# A nanobody against a bacterial DsrE family protein

The target is a bacterial DsrE family protein.

Target sequence: MSVLGKKLGILLSTPPAHPNFNHALRLAETALAKGVQVFLYCIDEAVAGVEQPRVQQLQARGVKLFACAYAARRRSLALEDHAVLAGLSVVSELVAGTDRFVSFN

Starting nanobody, numbered sequentially along the chain: QVQLVESGGALVQPGGSLRLSCAASGFLSRFKIARWYRQAPGKEREWVAGMNLRTSLISYEDSVKGRFTISRDDARNTVYLQMNSLKPEDTAVYYCNVDRFFDYWGQGTQVTVSS

Predicted complex (target, then binder):
């Protein structure tokens, strides 16, 4: 089955130290290598990882990177230059608009 | 609504240099990321280089590191790819991409590296 041109949404809520943070990034890396369009939305504790070089390099490689505006503000993180700041409506748009949607909690 | 026009592609000998340009119809400052991709005949499109237009973070695909340089000129709303030490395997159509919420793509410019 070809995945070229398919859209994958990833919701990530765990902090950088949590194994699921790494698992989500590995999925994004693998999907990009197969020509999948990847949307990565960091919420809650995951916003602390948005500025990491690995995450920023994924964005440079083509990942559509979103971060929860509320979670960033609560943590005093200035992420407007590092990701698209968004609210919960973007999550529903990703669920409806992607071919597959997965969550790492 | 945003148009990107790539230029500068040409036929060059191995070891040669080219500078590709990607002119945007609007201000580059409206976008967060600029990228270059390439696609050789019969192969999948591959990412070459990317730049965060806000933080100036730059990243390159391993096979072009040290040979290719992405840059920009905000006054001209143009992103560049300086390509040095060109090899036959660099032969491809090169595409410019900018993004904020949506991807915008140019039509591509052909680079051919051949003796």
């Amino acid at each position: 089955m070809s995945v070229l041109g398919k859209k994958l949404g990833i919701l990530l809520s765990t902090p950088p130290a949590h194994p699921n943070f790494n698992h989500a990034l590995r999925l994004a890396e693998t999907a990009l290598a197969k020509g999948v369009q990847v949307f990565l939305y960091c919420i809650d504790e995951a916003v602390a990882g948005v500025e990491q070089p690995r995450v920023q390099q994924l964005q440079a490689r083509g990942v559509k990177l979103f971060a929860c505006a509320y979670a960033a503000r609560r943590r005093s993180l200035a992420l407007e230059d590092h990701a698209v700041l968004a609210g919960l409506s973007v999550v529903s748009e990703l669920v409806a608009g992607t071919d597959r949607f997965v969550s790492f909690n | 609504q945003v148009q990107l026009v790539e230029s500068g592609g040409a036929l060059v000998q191995p070891g040669g240099s080219l500078r590709l340009s990607c002119a945007a119809s609007g201000f580059l400052s409206r976008f967060k990321i600029a990228r270059w991709y390439r696609q050789a005949p019969g192969k999948e499109r591959e990412w070459v280089a990317g730049m965060n237009l806000r933080t100036s973070l730059i990243s390159y695909e391993d096979s072009v590191k040290g040979r290719f340089t992405i840059s920009r000129d905000d006054a001209r709303n143009t992103v560049y790819l300086q390509m040095n030490s060109l090899k036959p395997e660099d032969t491809a159509v090169y595409y410019c991409n900018v993004d904020r919420f949506f991807d915008y793509w140019g039509q591509g410019t052909q680079v051919t590296v051949s003796s």

All structures and binding outcomes here are computed predictions, and none has been measured experimentally.

## Contacts with the target's helix and strands

Relative to the starting sequence, methionine in place of Ile33 makes the predicted interaction much stronger. This CDR1 isoleucine packs only against the target's Gln59, whereas methionine also reaches Ala60. The longer, unbranched side chain probably fits the helix surface better, even though the binder's Asp99 stops packing against target Lys64. The variant becomes the parent sequence on which further mutations are made.

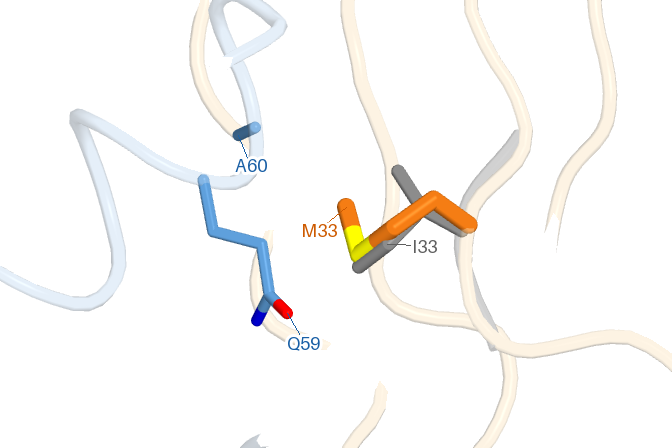
Methionine in place of Ile33 beside Gln59 and Ala60, with the old side chain gray, the new one orange and target residues blue. The close-ups each come from a single predicted structure, whose polar contacts are dashed; a bond that most other predictions lack is treated as absent in the text.

As far as predicted binding goes, tyrosine in place of Phe101 is neutral. Either ring at this CDR3 position rests on the target's Val84, and the added hydroxyl finds no partner. Phenylalanine stays.

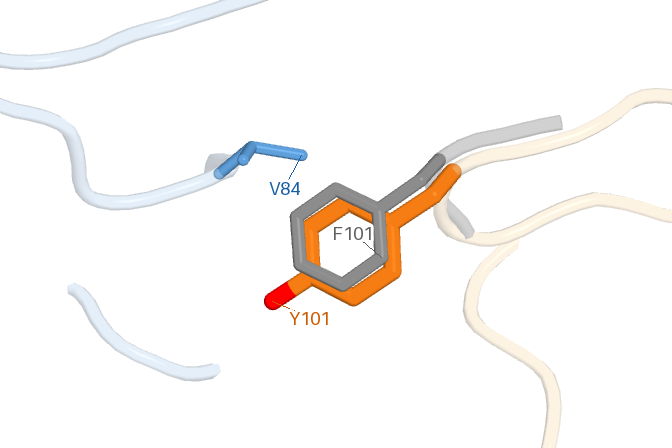
Tyrosine in place of Phe101, beside target Val84.

Proline in place of Leu57 sharply reduces predicted affinity. The CDR2 leucine lies against the target's Gln56, but with proline the nanobody has no reliably modelled position on the target. Proline restricts the backbone and removes an amide hydrogen, so it may distort CDR2. The mutation is dropped.

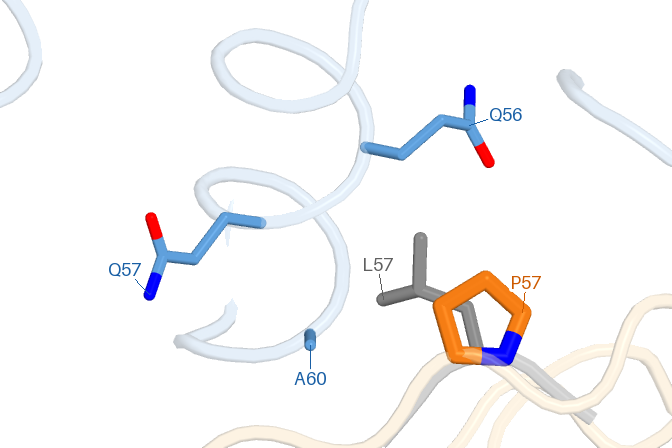
Proline in place of Leu57, with target Gln56, Gln57 and Ala60.

Leucine in place of Asp99 appears highly detrimental to binding in the prediction. The CDR3 aspartate forms a salt bridge with the target's Lys64, and the variant yields no convincing complex. A hydrophobic group is plausibly a poor neighbor for that charged amine, though an effect on the loop's shape is also possible. Aspartate is retained.

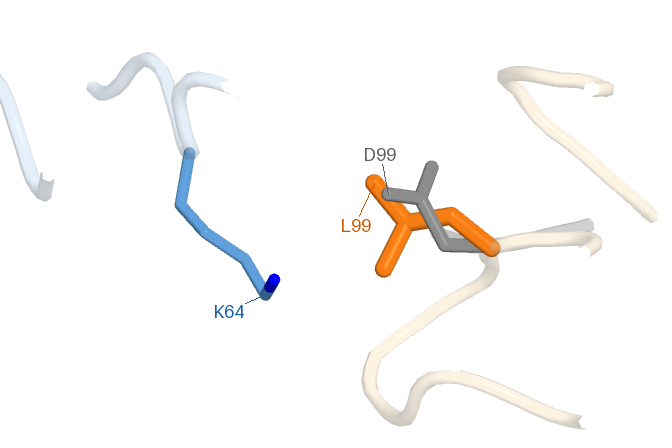
Leucine in place of Asp99, near target Lys64.

According to the prediction, the variant with threonine in place of Asp103 binds about as well as the parent sequence. This CDR3 position trades its salt bridge to target Lys64 for a hydrogen bond. The binder's Phe101 gains a backbone hydrogen bond to Lys64 and packing on target Phe66, while its Arg35 no longer sits near the lysine's like charge. These gains may offset the lost ion pair, and Asp103 stays.

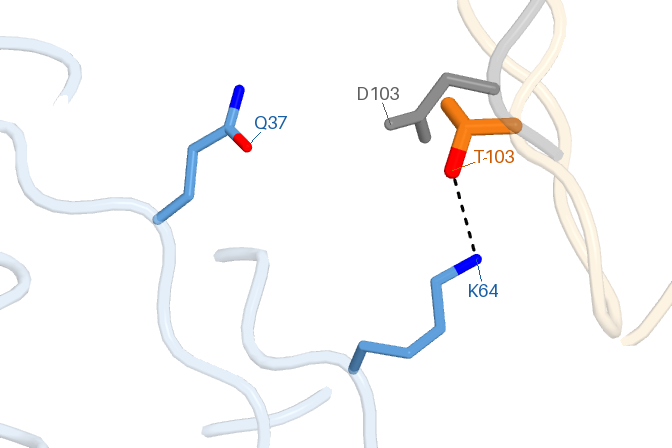
Threonine in place of Asp103, with target Gln37 and Lys64.

Compared with the parent sequence, phenylalanine in place of Leu57 strengthens the predicted interaction. Leucine touches only Gln56, while the ring spreads across Pro53, Gln56 and Gln57 of the target helix. The binder's Ser59 also gains a hydrogen bond to Gln57. Broader coverage of the helix is a plausible reason in this setting, and Phe57 joins Met33 in the parent sequence.

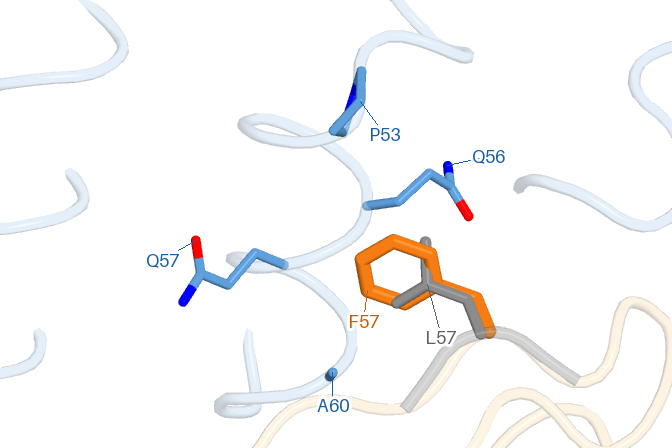
Phenylalanine in place of Leu57, with target Pro53, Gln56, Gln57 and Ala60.

For modelled binding, tryptophan in place of Phe101 is neutral. Like phenylalanine and tyrosine, it packs against the target's Val84 and no other residue, suggesting room for a larger ring but little to gain from one. It is not adopted.

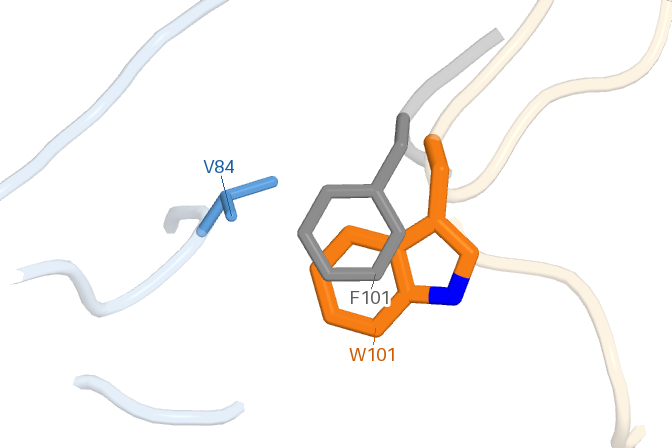
Tryptophan in place of Phe101, beside target Val84.

Arginine in place of Gly50 greatly lowers predicted affinity. The CDR2 glycine just grazes the target's Ala60, and the arginine variant cannot be placed on the target with confidence. The likely explanation is that the helix comes too close here to admit a long, charged side chain. Glycine remains.

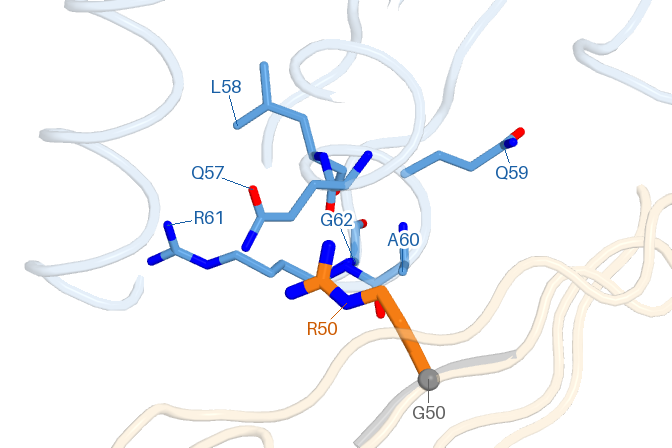
Arginine in place of Gly50, laid onto the earlier design's pose, with target residues Gln57 through Gly62.

## The periphery and the loop around the target's Asp81

Leucine in place of Phe31 appears inconsequential for predicted binding. Neither residue at this CDR1 position makes lasting contact with the target, so the smaller side chain has little to alter. The parent sequence is unchanged.

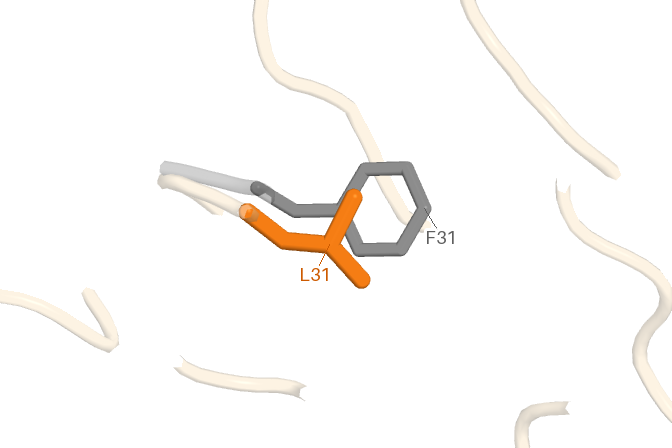
Leucine in place of Phe31, with no target residue near enough to draw.

The variant with lysine in place of Arg54 is predicted to bind no differently from the parent sequence. The CDR2 arginine both packs against the target's Asp81 and forms a salt bridge with it, and lysine keeps only the packing. The ion pair seems to contribute little, as is common where water competes for the charges. Arginine stays.

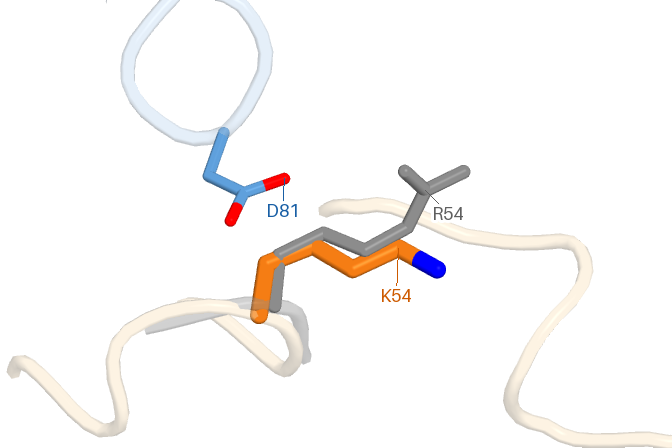
Lysine in place of Arg54, beside target Asp81.

Asparagine in place of Phe102 leaves the computed interaction neither stronger nor weaker. This CDR3 position has no persistent target contact with either residue, which probably explains its tolerance of so different a side chain. The mutation is not kept.

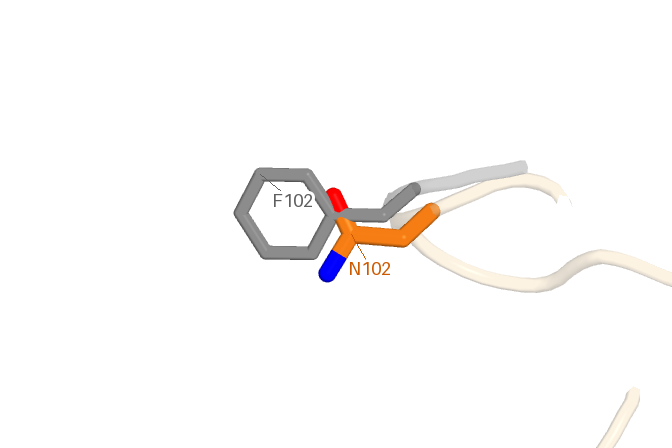
Asparagine in place of Phe102, with no target residue near enough to draw.

In terms of predicted binding, serine in place of Lys32 is neutral. The CDR1 lysine packs against the target's Ala83, whereas serine makes no consistent contact. Lysine therefore seems to add little overall, though it stays in the parent sequence.

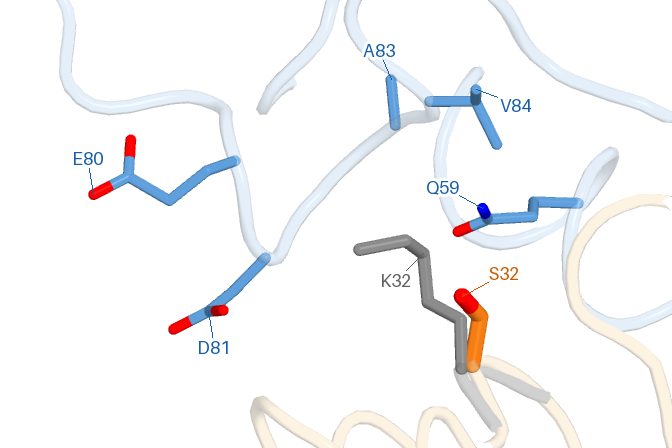
Serine in place of Lys32, with target Gln59, Glu80, Asp81, Ala83 and Val84.

Leucine in place of Lys32 enhances predicted affinity. It keeps the contact with Ala83 and adds packing on Asp81, presumably covering the target loop without the cost of burying a charge. Elsewhere, the binder's Phe57 gains contact with Ala60, the backbones of Arg100 and Phe101 hydrogen-bond to target Lys64, and Arg35 is no longer close to that lysine. Phe101 loses its packing on Val84. The benefit may thus come partly from the whole interface resettling, and Leu32 enters the parent sequence.

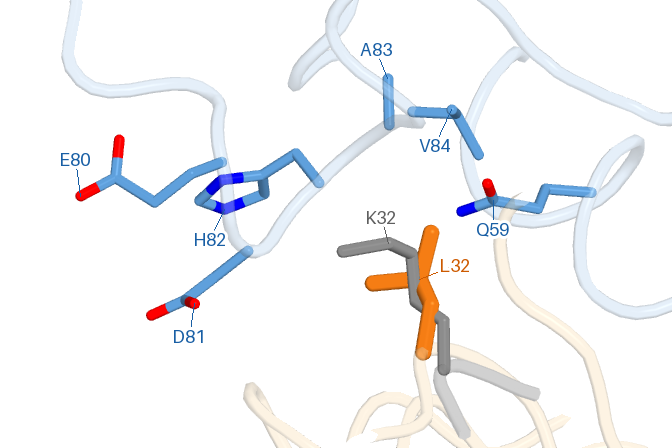
Leucine in place of Lys32, with target Gln59 and Glu80 through Val84.

## Around the target's Lys64 and its flanking surfaces

Isoleucine in place of Arg100 appears detrimental to modelled binding. This CDR3 arginine hydrogen-bonds to the backbone of target Glu80 and, through its own backbone, to Lys64. Isoleucine makes neither bond and only brushes Val84. The binder's Arg54 picks up the Glu80 backbone but loses its salt bridge to Asp81, while Phe57 gains target Pro53 and Phe101 loses target Val90. Arginine's reach and polarity probably help seat CDR3, and it is retained.

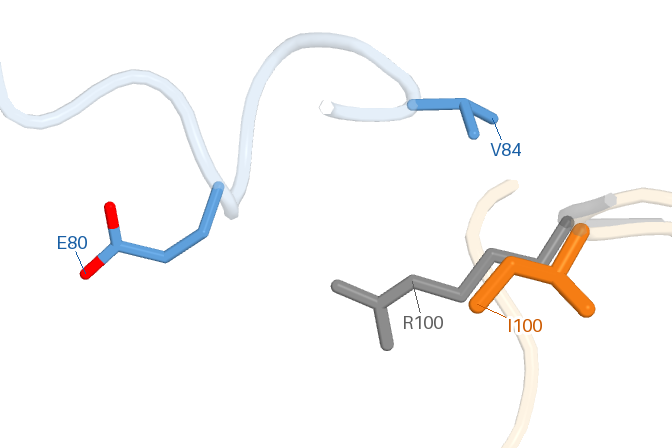
Isoleucine in place of Arg100, with target Glu80 and Val84.

By the prediction, the variant with glutamate in place of Asp99 binds much as the parent sequence does. Glutamate packs against target Lys64 without forming aspartate's salt bridge. Set beside the leucine result, this suggests that an acidic, or at least polar, residue matters more here than the exact ion pair. Aspartate stays.

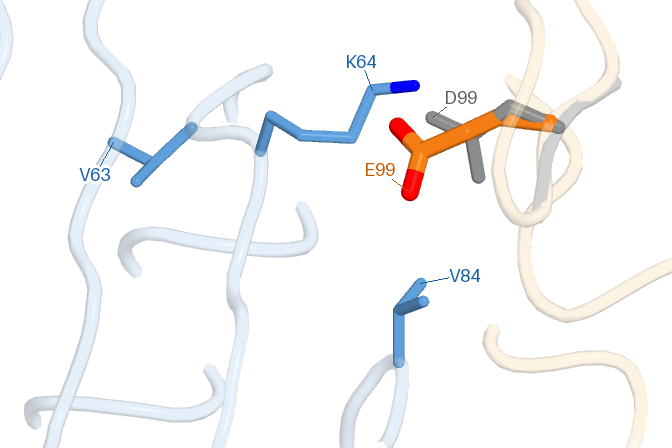
Glutamate in place of Asp99, with target Val63, Lys64 and Val84.

Relative to the parent sequence, leucine in place of Phe57 leaves the predicted interaction about the same. The ring now covers target Gln56, Gln57 and Ala60, while leucine scarcely reaches Gln56, and the binder's Phe101 regains its packing on Val84. The contacts do not readily explain why reversing an earlier gain costs so little. The ring's advantage may depend on the rest of the sequence, which now includes Leu32. Phenylalanine is kept.

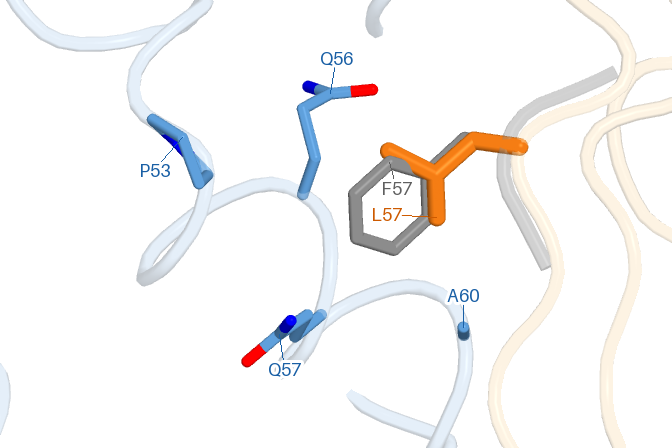
Leucine in place of Phe57, with target Pro53, Gln56, Gln57 and Ala60.

For predicted binding, valine in place of Leu32 is detrimental. Leucine packs against the target's Asp81 and Ala83, but the shorter valine makes only glancing contact with Gln59, Asp81 and Val84. The binder's Asp99 gains packing on Lys64, and Arg54 loses its salt bridge. Hydrophobic character alone seems insufficient without the reach and shape to meet the loop, so leucine remains.

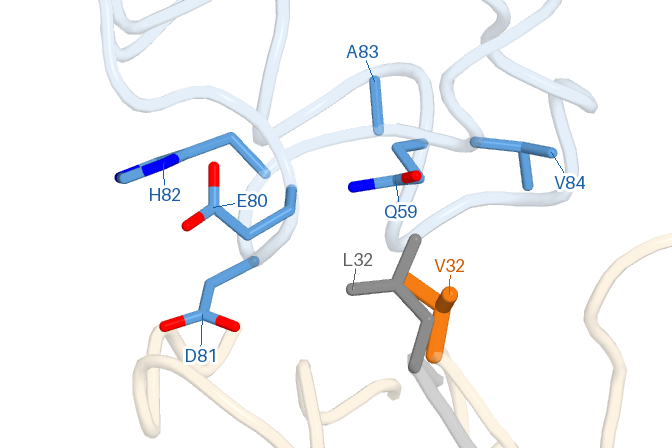
Valine in place of Leu32, with target Gln59 and Glu80 through Val84.

Leucine in place of Arg35 reduces predicted affinity. The CDR1 arginine hydrogen-bonds to the backbone of target Gln59 and Ala60, near the helix end, where exposed carbonyls suit a positively charged donor. Leucine preserves only the packing on Gly62. The binder's Asp99 salt bridge and Phe101 backbone bond to Lys64 also disappear, although Arg54 gains a bond to the Glu80 backbone. Arg35 seems to anchor a wider polar network and is retained.

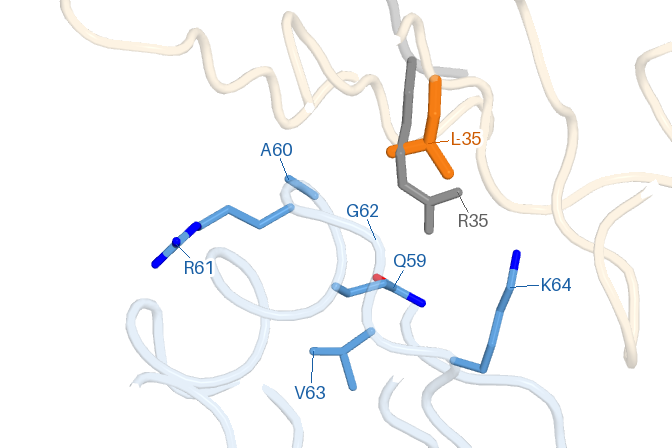
Leucine in place of Arg35, with target residues Gln59 through Lys64.

Asparagine in place of Arg54 appears to make little difference to predicted binding. Like lysine, it packs against target Asp81 without a salt bridge, while the binder's Leu32 gains contact with His82 and Phe101 with Val84. Even the positive charge looks dispensable here, and the parent sequence stands.

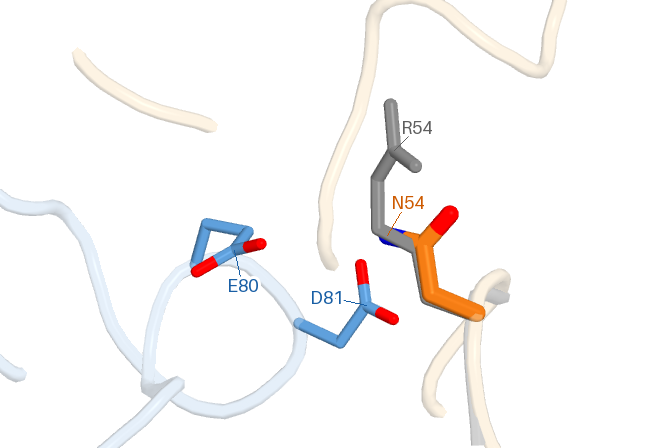
Asparagine in place of Arg54, with target Glu80 and Asp81.

## What the target asks of a binder

The best design carries leucine in place of Lys32, methionine in place of Ile33 and phenylalanine in place of Leu57. It is predicted to bind far better than the starting nanobody, with a confidently modelled interface.

Its sequence is: QVQLVESGGALVQPGGSLRLSCAASGFLSRFLMARWYRQAPGKEREWVAGMNLRTSFISYEDSVKGRFTISRDDARNTVYLQMNSLKPEDTAVYYCNVDRFFDYWGQGTQVTVSS

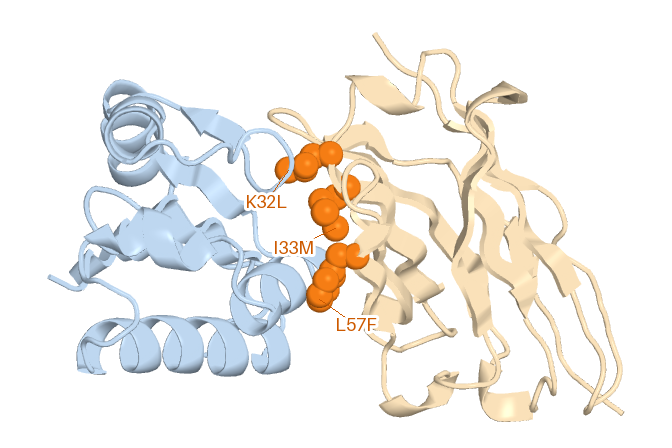
The final complex, with the target pale blue, the binder pale orange and side chains that differ from the start as orange spheres.

The predictions favor nonpolar side chains with enough reach in CDR1. Methionine at binder position 33, against the target's Gln59 and Ala60, gives the largest gain, and leucine at 32 suits Asp81 and Ala83. Phenylalanine at 57 covers the helix, though its advantage over leucine fades once Leu32 is present.

They also favor polar anchors: arginine at 35 for the backbone of target Gln59 and Ala60, arginine at 100 for the backbone of Glu80, and an acidic residue at 99 beside Lys64. The binder's Trp47, Asn52 and Thr55 also contact the target, but their importance is untested. The salt bridges from binder positions 54 and 103 look individually replaceable, position 101 accepts all three aromatic residues tried, and 31 and 102 tolerate change away from the contact surface.

The changes to avoid, by these predictions, are aliphatic replacements at 35, 99 and 100, shortening Leu32 to valine, proline at 57, and a bulky residue such as arginine at 50, where glycine leaves room for the target helix.